How does a binder grip a surface that is both oily and charged? This site on a cold-shock protein exposes phenylalanines on its beta strands, with lysines and aspartates close by. A partner must compete with water for the charged groups while also accommodating the rings.

Target sequence: MANGTVKFFNQDKGFGFITPDDGGQDVFVHVSAVQGSTPLRDGQKVSYDLGQDRKTGKSKAENVRAI

Starting nanobody: QVQLQESGGGLVQAGGSLRLSCAASGSTVEGNIMTWYRQAPGKQREWVATMLDAEKIYYASSVEGRFTLSRDNAKNTVYLQMNSLKPEDTAVYYCNLEEGSGDYWGQGTQVTVSS

Modelled complex:
Amino acid sequence: MANGTVKFFNQDKGFGFITPDDGGQDVFVHVSAVQGSTPLRDGQKVSYDLGQDRKTGKSKAENVRAI
Amino acid sequence: QVQLQESGGGLVQAGGSLRLSCAASGSTVEGNIMTWYRQAPGKQREWVATMLDAEKIYYASSVEGRFTLSRDNAKNTVYLQMNSLKPEDTAVYYCNLEEGSGDYWGQGTQVTVSS
Repeated sequence: MANGTVKFFNQDKGFGFITPDDGGQDVFVHVSAVQGSTPLRDGQKVSYDLGQDRKTGKSKAENVRAI
Repeated sequence: QVQLQESGGGLVQAGGSLRLSCAASGSTVEGNIMTWYRQAPGKQREWVATMLDAEKIYYASSVEGRFTLSRDNAKNTVYLQMNSLKPEDTAVYYCNLEEGSGDYWGQGTQVTVSS
């Protein structure tokens, strides 16, 4: 589990990126990985699990929750 | 069939500049989400920059202020202008196009930044 801040989240396209609190690489988030009913917004503090798209090897956020 | 061809990579000294191109066929760069990723040996593929449209362009923190994403709709091509290059920017750079549920990748272009 990691904490970060939403760099941007585009509601129409259903994705965005999270800047990790620990200074790591920015992480892709898809709307389907967001817990709860509240839409993410730019600057939203979140917790998430770090996953990986096995097809492409790109990092992605899972179980993303506003905090 | 959607195809993406990256070009413009090469060897450059630290502090130098390169402009990468991603030419698309089988779909258009206008109206689709265009993203650059990069991958250094032994590392996960890292997000670099995304263009949602001409007015909504986002950059990873590691490149913000140094890289500029643009497009030329007539040539169906996206450009990544890379300035103030650092050895840490050394990677294979991949272009990605998202069209609906489709997710398409180029073969990549090597960028090597020497000190």

All structures and binding effects here are computed, and none is measured. Numbering is sequential along each chain and follows no antibody scheme. Mutations are always in the binder, and each variant is compared with the working design, the best so far.

## Variant 1

Binder I33 in CDR1 touches target K13 and F15. In CDR2, L52 touches target N10 and F15, and Y58 touches target F8. What do I33Y, L52V and Y58F do?

Prediction: The combination is computed to be unfavorable. No reliable pose emerges, so contacts cannot explain why.

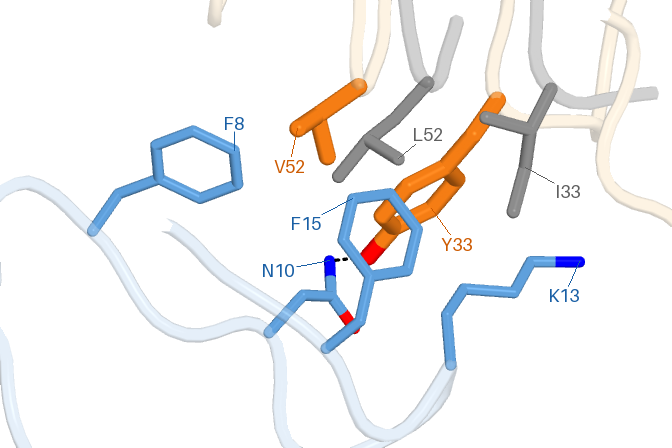
I33Y and L52V near target F8, N10, K13 and F15, with old side chains gray, new ones orange and target residues blue. The close-ups each come from a single predicted structure, whose polar contacts are dashed; the discussion ignores those that don't recur across predictions.

## Variant 2

Binder E98 in CDR3 has no steady partner, while I33 meets target K13 and F15, and Y58 meets target F8. What about I33P, Y58H and E98M?

Prediction: These are computed to be strongly favorable, giving a new working design. P33 and H58 keep the old partners, and M98 lies against target F15 and F28. The binder's G31 backbone gains a hydrogen bond to target K13, and D103 a salt bridge to target K58, though R45 and S61 lose contacts. Nonpolar methionine probably suits the rings better than glutamate, but its contribution is not isolated.

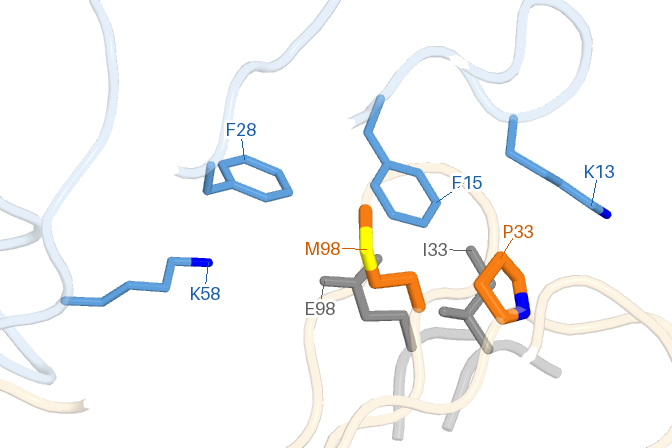
I33P and E98M with target K13, F15, F28 and K58.

## Variant 3

Binder G31 bonds to target K13, P33 touches target K13 and F15, and M98 covers target F15 and F28. How do G31Y, P33K and M98G fare?

Prediction: The computed effect is strongly unfavorable, with no dependable pose. Glycine may leave the rings uncovered, and lysine may repel target K13.

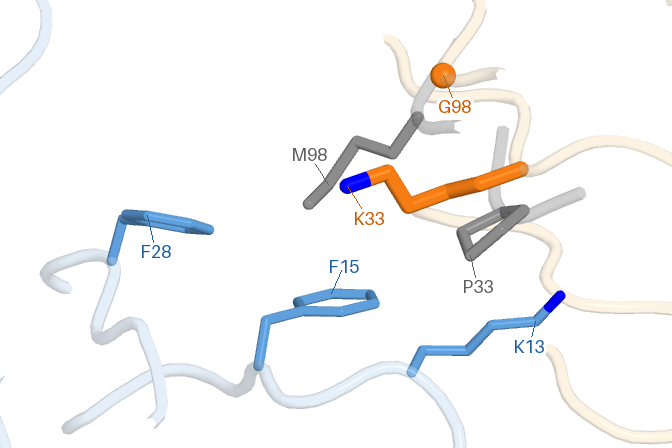
P33K and M98G beside target K13, F15 and F28.

## Variant 4

Binder L52 now rests against target F8, N10 and F15. What does L52F do alone?

Prediction: L52F is computed to be favorable and joins the working design. F52 keeps those partners and adds target K13. Binder R45 picks up target T56, while T50 loses target F8 and Y59 its bond to target K7. The larger, flat side chain probably covers this aromatic patch more fully.

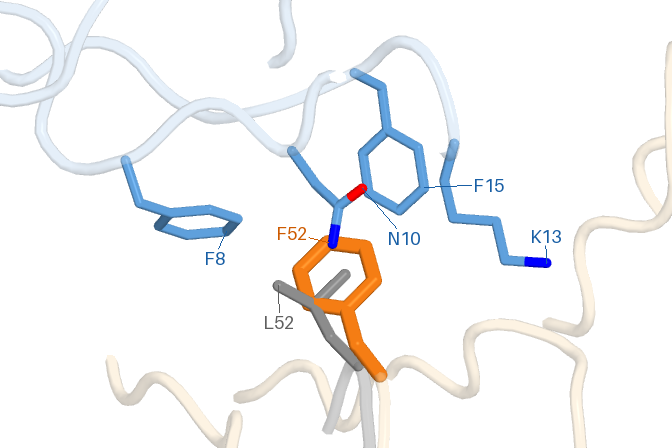
L52F among target F8, N10, K13 and F15.

## Variant 5

Binder P33 and F52 share target K13 and F15, while K56 grazes target N10. What follows from P33D, F52M and K56L?

Prediction: Together they are computed to be strongly unfavorable, and the pose is uncertain. Losing the ring or putting a charge beside target F15 could be responsible.

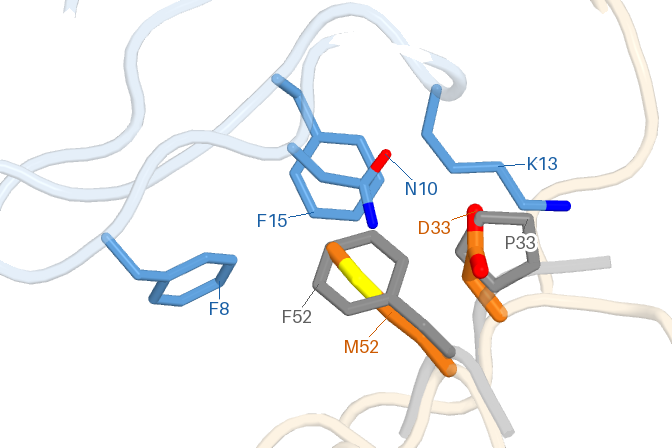
F52M and P33D near target F8, N10, K13 and F15.

## Variant 6

Binder A54 in CDR2 makes no steady target contact. Does A54P matter?

Prediction: It is computed to be about neutral and is not kept. Proline finds no partner either, which probably explains the indifference.

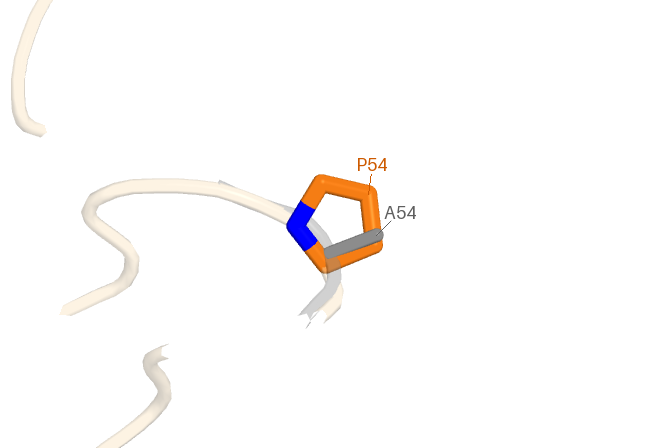
A54P, with no target residue close enough to draw.

## Variant 7

Binder D103 in CDR3 forms a salt bridge with target K58 but sits near the like charge of target D53. Which way does D103N tip the balance?

Prediction: Removing the charge is computed to be unfavorable. N103 has no steady contact, although binder Y37 gains a hydrogen bond to target K58. The attraction apparently outweighs the repulsion.

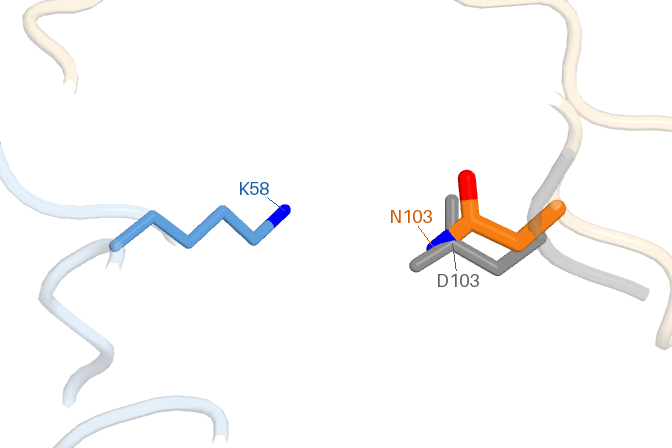
D103N beside target K58.

## Variant 8

Binder F52 spans target F8, N10, K13 and F15, M98 covers target F15 and F28, and D103 pairs with target K58. What of F52L, M98E and D103E?

Prediction: This set is computed to be strongly unfavorable. E103 keeps the salt bridge, but L52 misses target K13 and E98 only skims the rings. Lost nonpolar coverage is the likely cost.

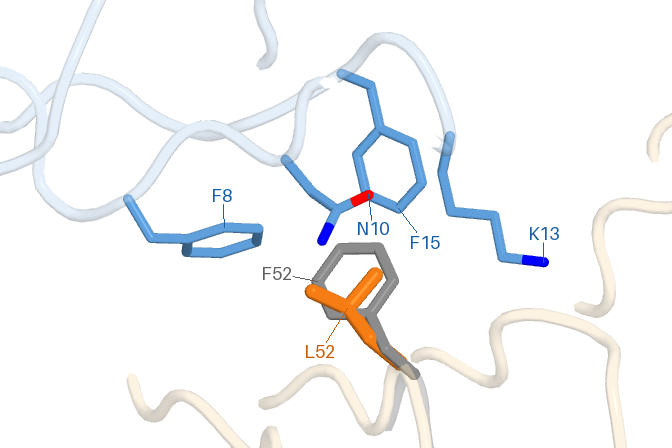
F52L with target F8, N10, K13 and F15.

## Variant 9

Binder P33, F52 and the CDR2 residue T50 all touch target F15. How does the interface take P33K, T50V and F52L?

Prediction: A strongly unfavorable effect is computed, without a trustworthy pose. Changing all three may disrupt the fit around that ring.

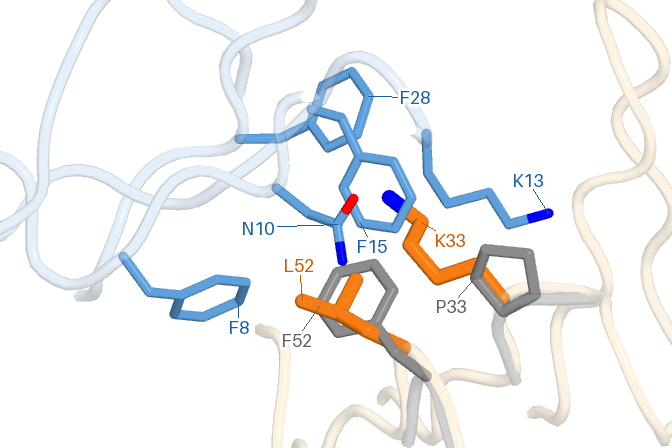
F52L and P33K laid onto the earlier design's pose, near target F8, N10, K13, F15 and F28.

## Variant 10

Binder F52 and H58 both contact target F8, and K56 brushes target N10. What happens with F52W, K56G and H58T?

Prediction: The variant is computed to be strongly unfavorable and cannot be placed reliably. Tryptophan may be too bulky, or glycine may loosen CDR2.

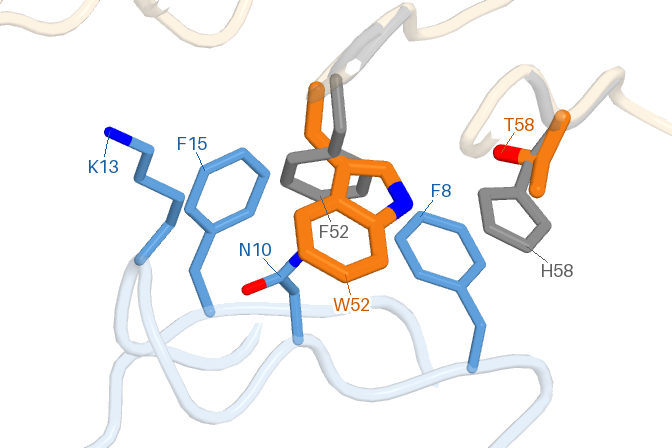
F52W and H58T laid onto the earlier design's pose, near target F8, N10, K13 and F15.

## Variant 11

Binder P33 and F52 lean on target K13 and F15, while E55 in CDR2 has no steady partner. Where do P33I, F52L and E55T lead?

Prediction: They are computed to be strongly unfavorable. I33 keeps its neighbors, but binder L52 and G31 lose target K13, and M98 loses target F28, despite gains elsewhere. Proline may help by shaping CDR1.

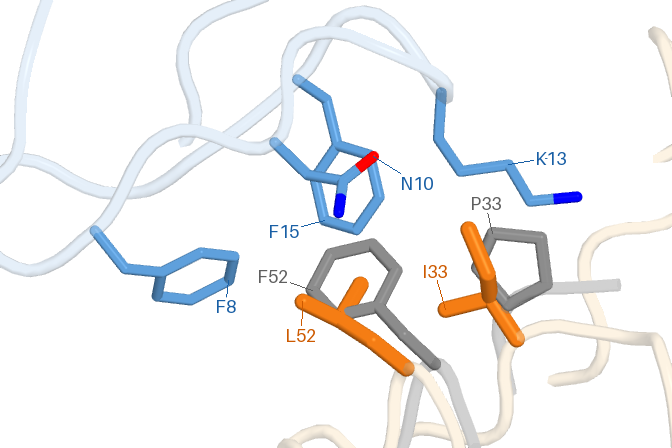
F52L and P33I beside target F8, N10, K13 and F15.

## Variant 12

Binder A54 and E55 lack steady contacts, and D103 pairs with target K58 near target D53. What do A54P, E55T and D103E bring?

Prediction: The trio is computed to be favorable and enters the working design. The contacts are unchanged and do not explain the gain. Glutamate's longer reach or an altered CDR2 shape might contribute.

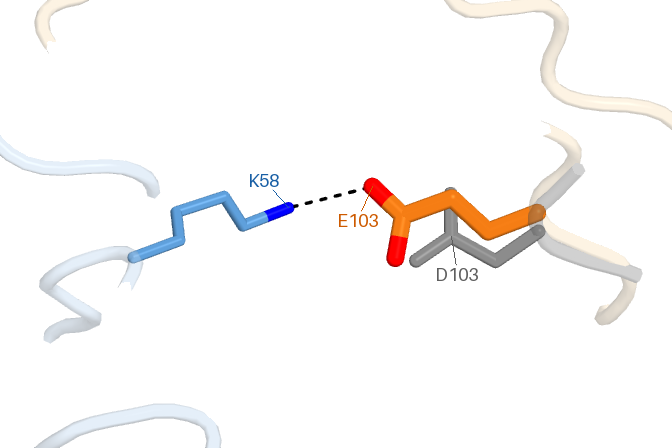
D103E beside target K58.

## Variant 13

Binder F52 still touches target F8, N10, K13 and F15. What is the effect of F52R?

Prediction: This single mutation is computed to be strongly unfavorable, leaving the pose unresolved. Arginine probably fits poorly because it brings positive charge toward target K13 while removing the ring.

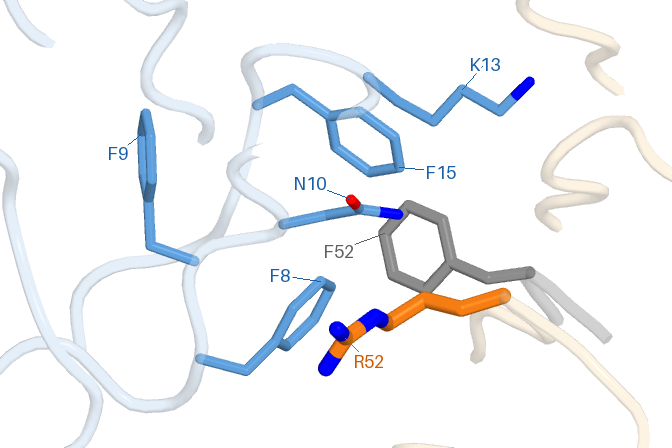
F52R among target F8, F9, N10, K13 and F15.

## Variant 14

Binder T50 and F52 meet target F15, and E103 pairs with target K58. How about T50L, F52Y and E103L?

Prediction: The computed outcome is strongly unfavorable, with no settled pose. L103 cannot form a salt bridge, and the larger residues at 50 and 52 may crowd the interface.

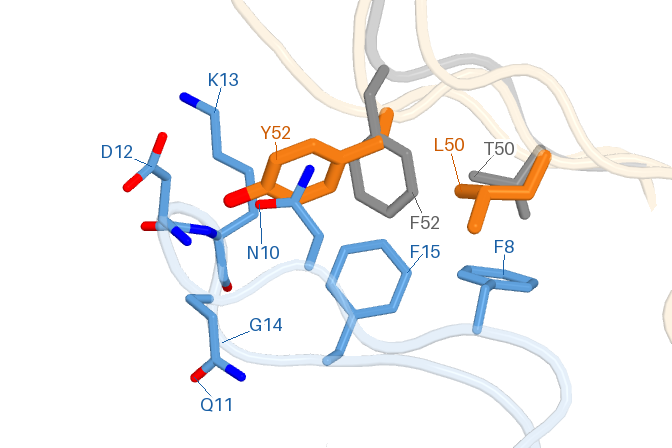
F52Y and T50L laid onto the earlier design's pose, near target F8 and N10 through F15.

## Variant 15

Binder T50 and F52 contact target F15, while the Y59 backbone bonds to target K7 in the current model. What comes of T50S, F52N and Y59S?

Prediction: These mutations are computed to be strongly unfavorable. S59 keeps the backbone bond, but N52 loses target N10 and K13, and S50 merely grazes target F8 and F17. The smaller polar side chains probably cover too little.

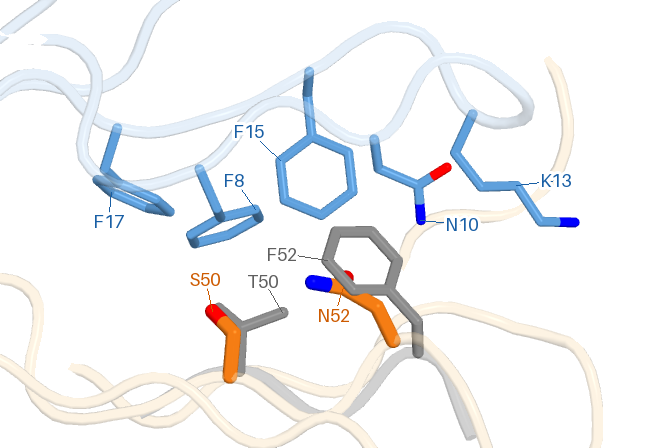
F52N and T50S with target F8, N10, K13, F15 and F17.

## Variant 16

Binder P33 and F52 adjoin target K13 and F15, and T55 has no steady contact. What do P33I, F52L and T55V yield?

Prediction: The change is computed to be strongly unfavorable. L52 reaches only target N10 and F15, and binder G31 loses its bond to target K13. The resemblance to variant 11 suggests the shared reversions are responsible.

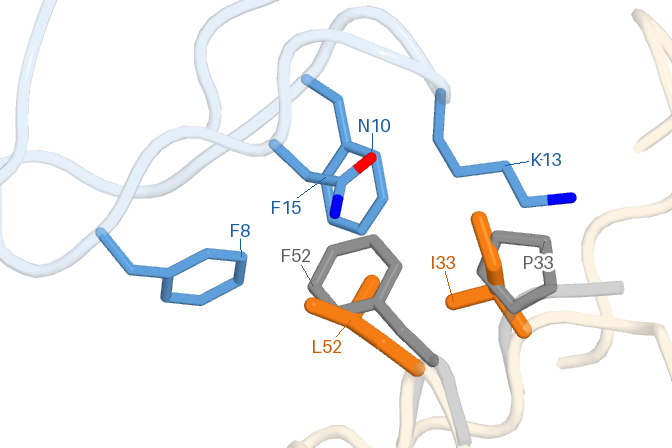
F52L and P33I near target F8, N10, K13 and F15.

## Variant 17

Binder T50 and F52 rest on target F15, with E103 bridging to target K58. How do T50S, F52L and E103N compare?

Prediction: Their joint effect is computed to be strongly unfavorable. L52 retains the partners of F52, but S50 makes only glancing contacts and N103 loses the salt bridge. Looser packing and lost attraction probably add up.

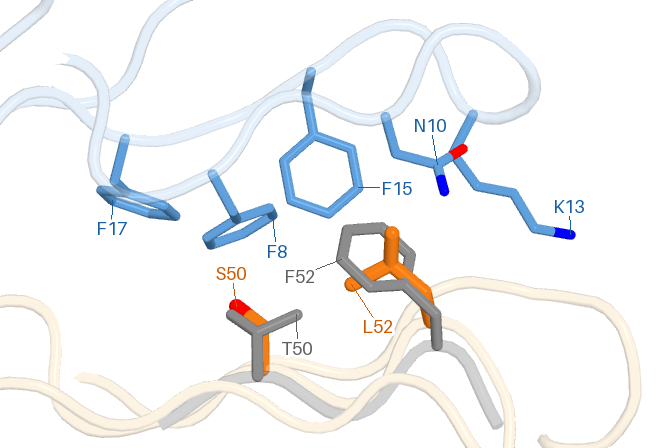
F52L and T50S with target F8, N10, K13, F15 and F17.

## What this target wants

Variant 12 is the overall best, computed to be far more favorable than the start. It carries I33P, L52F, A54P, E55T, Y58H, E98M and D103E.

Final sequence: QVQLQESGGGLVQAGGSLRLSCAASGSTVEGNPMTWYRQAPGKQREWVATMFDPTKIHYASSVEGRFTLSRDNAKNTVYLQMNSLKPEDTAVYYCNLMEGSGEYWGQGTQVTVSS

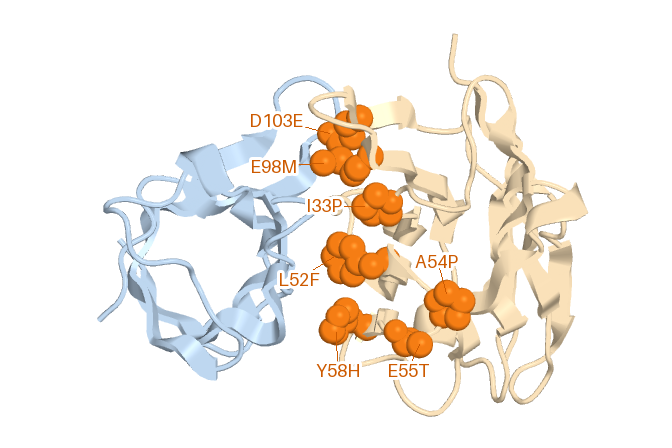
The final complex, target pale blue and binder pale orange, with side chains that differ from the start as orange spheres.

The predictions favor nonpolar cover for the target's rings and an acidic partner for target K58. Single mutations support phenylalanine at binder position 52 and a negative charge at 103. Support for P33, against target K13 and F15, and M98, against target F15 and F28, comes only from combinations.

Binder T50 and H58 add contacts with target F15 and F8, respectively, while the G31 and Y59 backbones bond to target K13 and K7. The framework also contributes: W47 lies across target K7, F8, F17 and D26, and Y37 and W105 both meet target K58.

The predictions argue against arginine at 52 and neutralizing 103. With less certainty, they also discourage charge at 33, glycine or glutamate at 98, and replacing T50.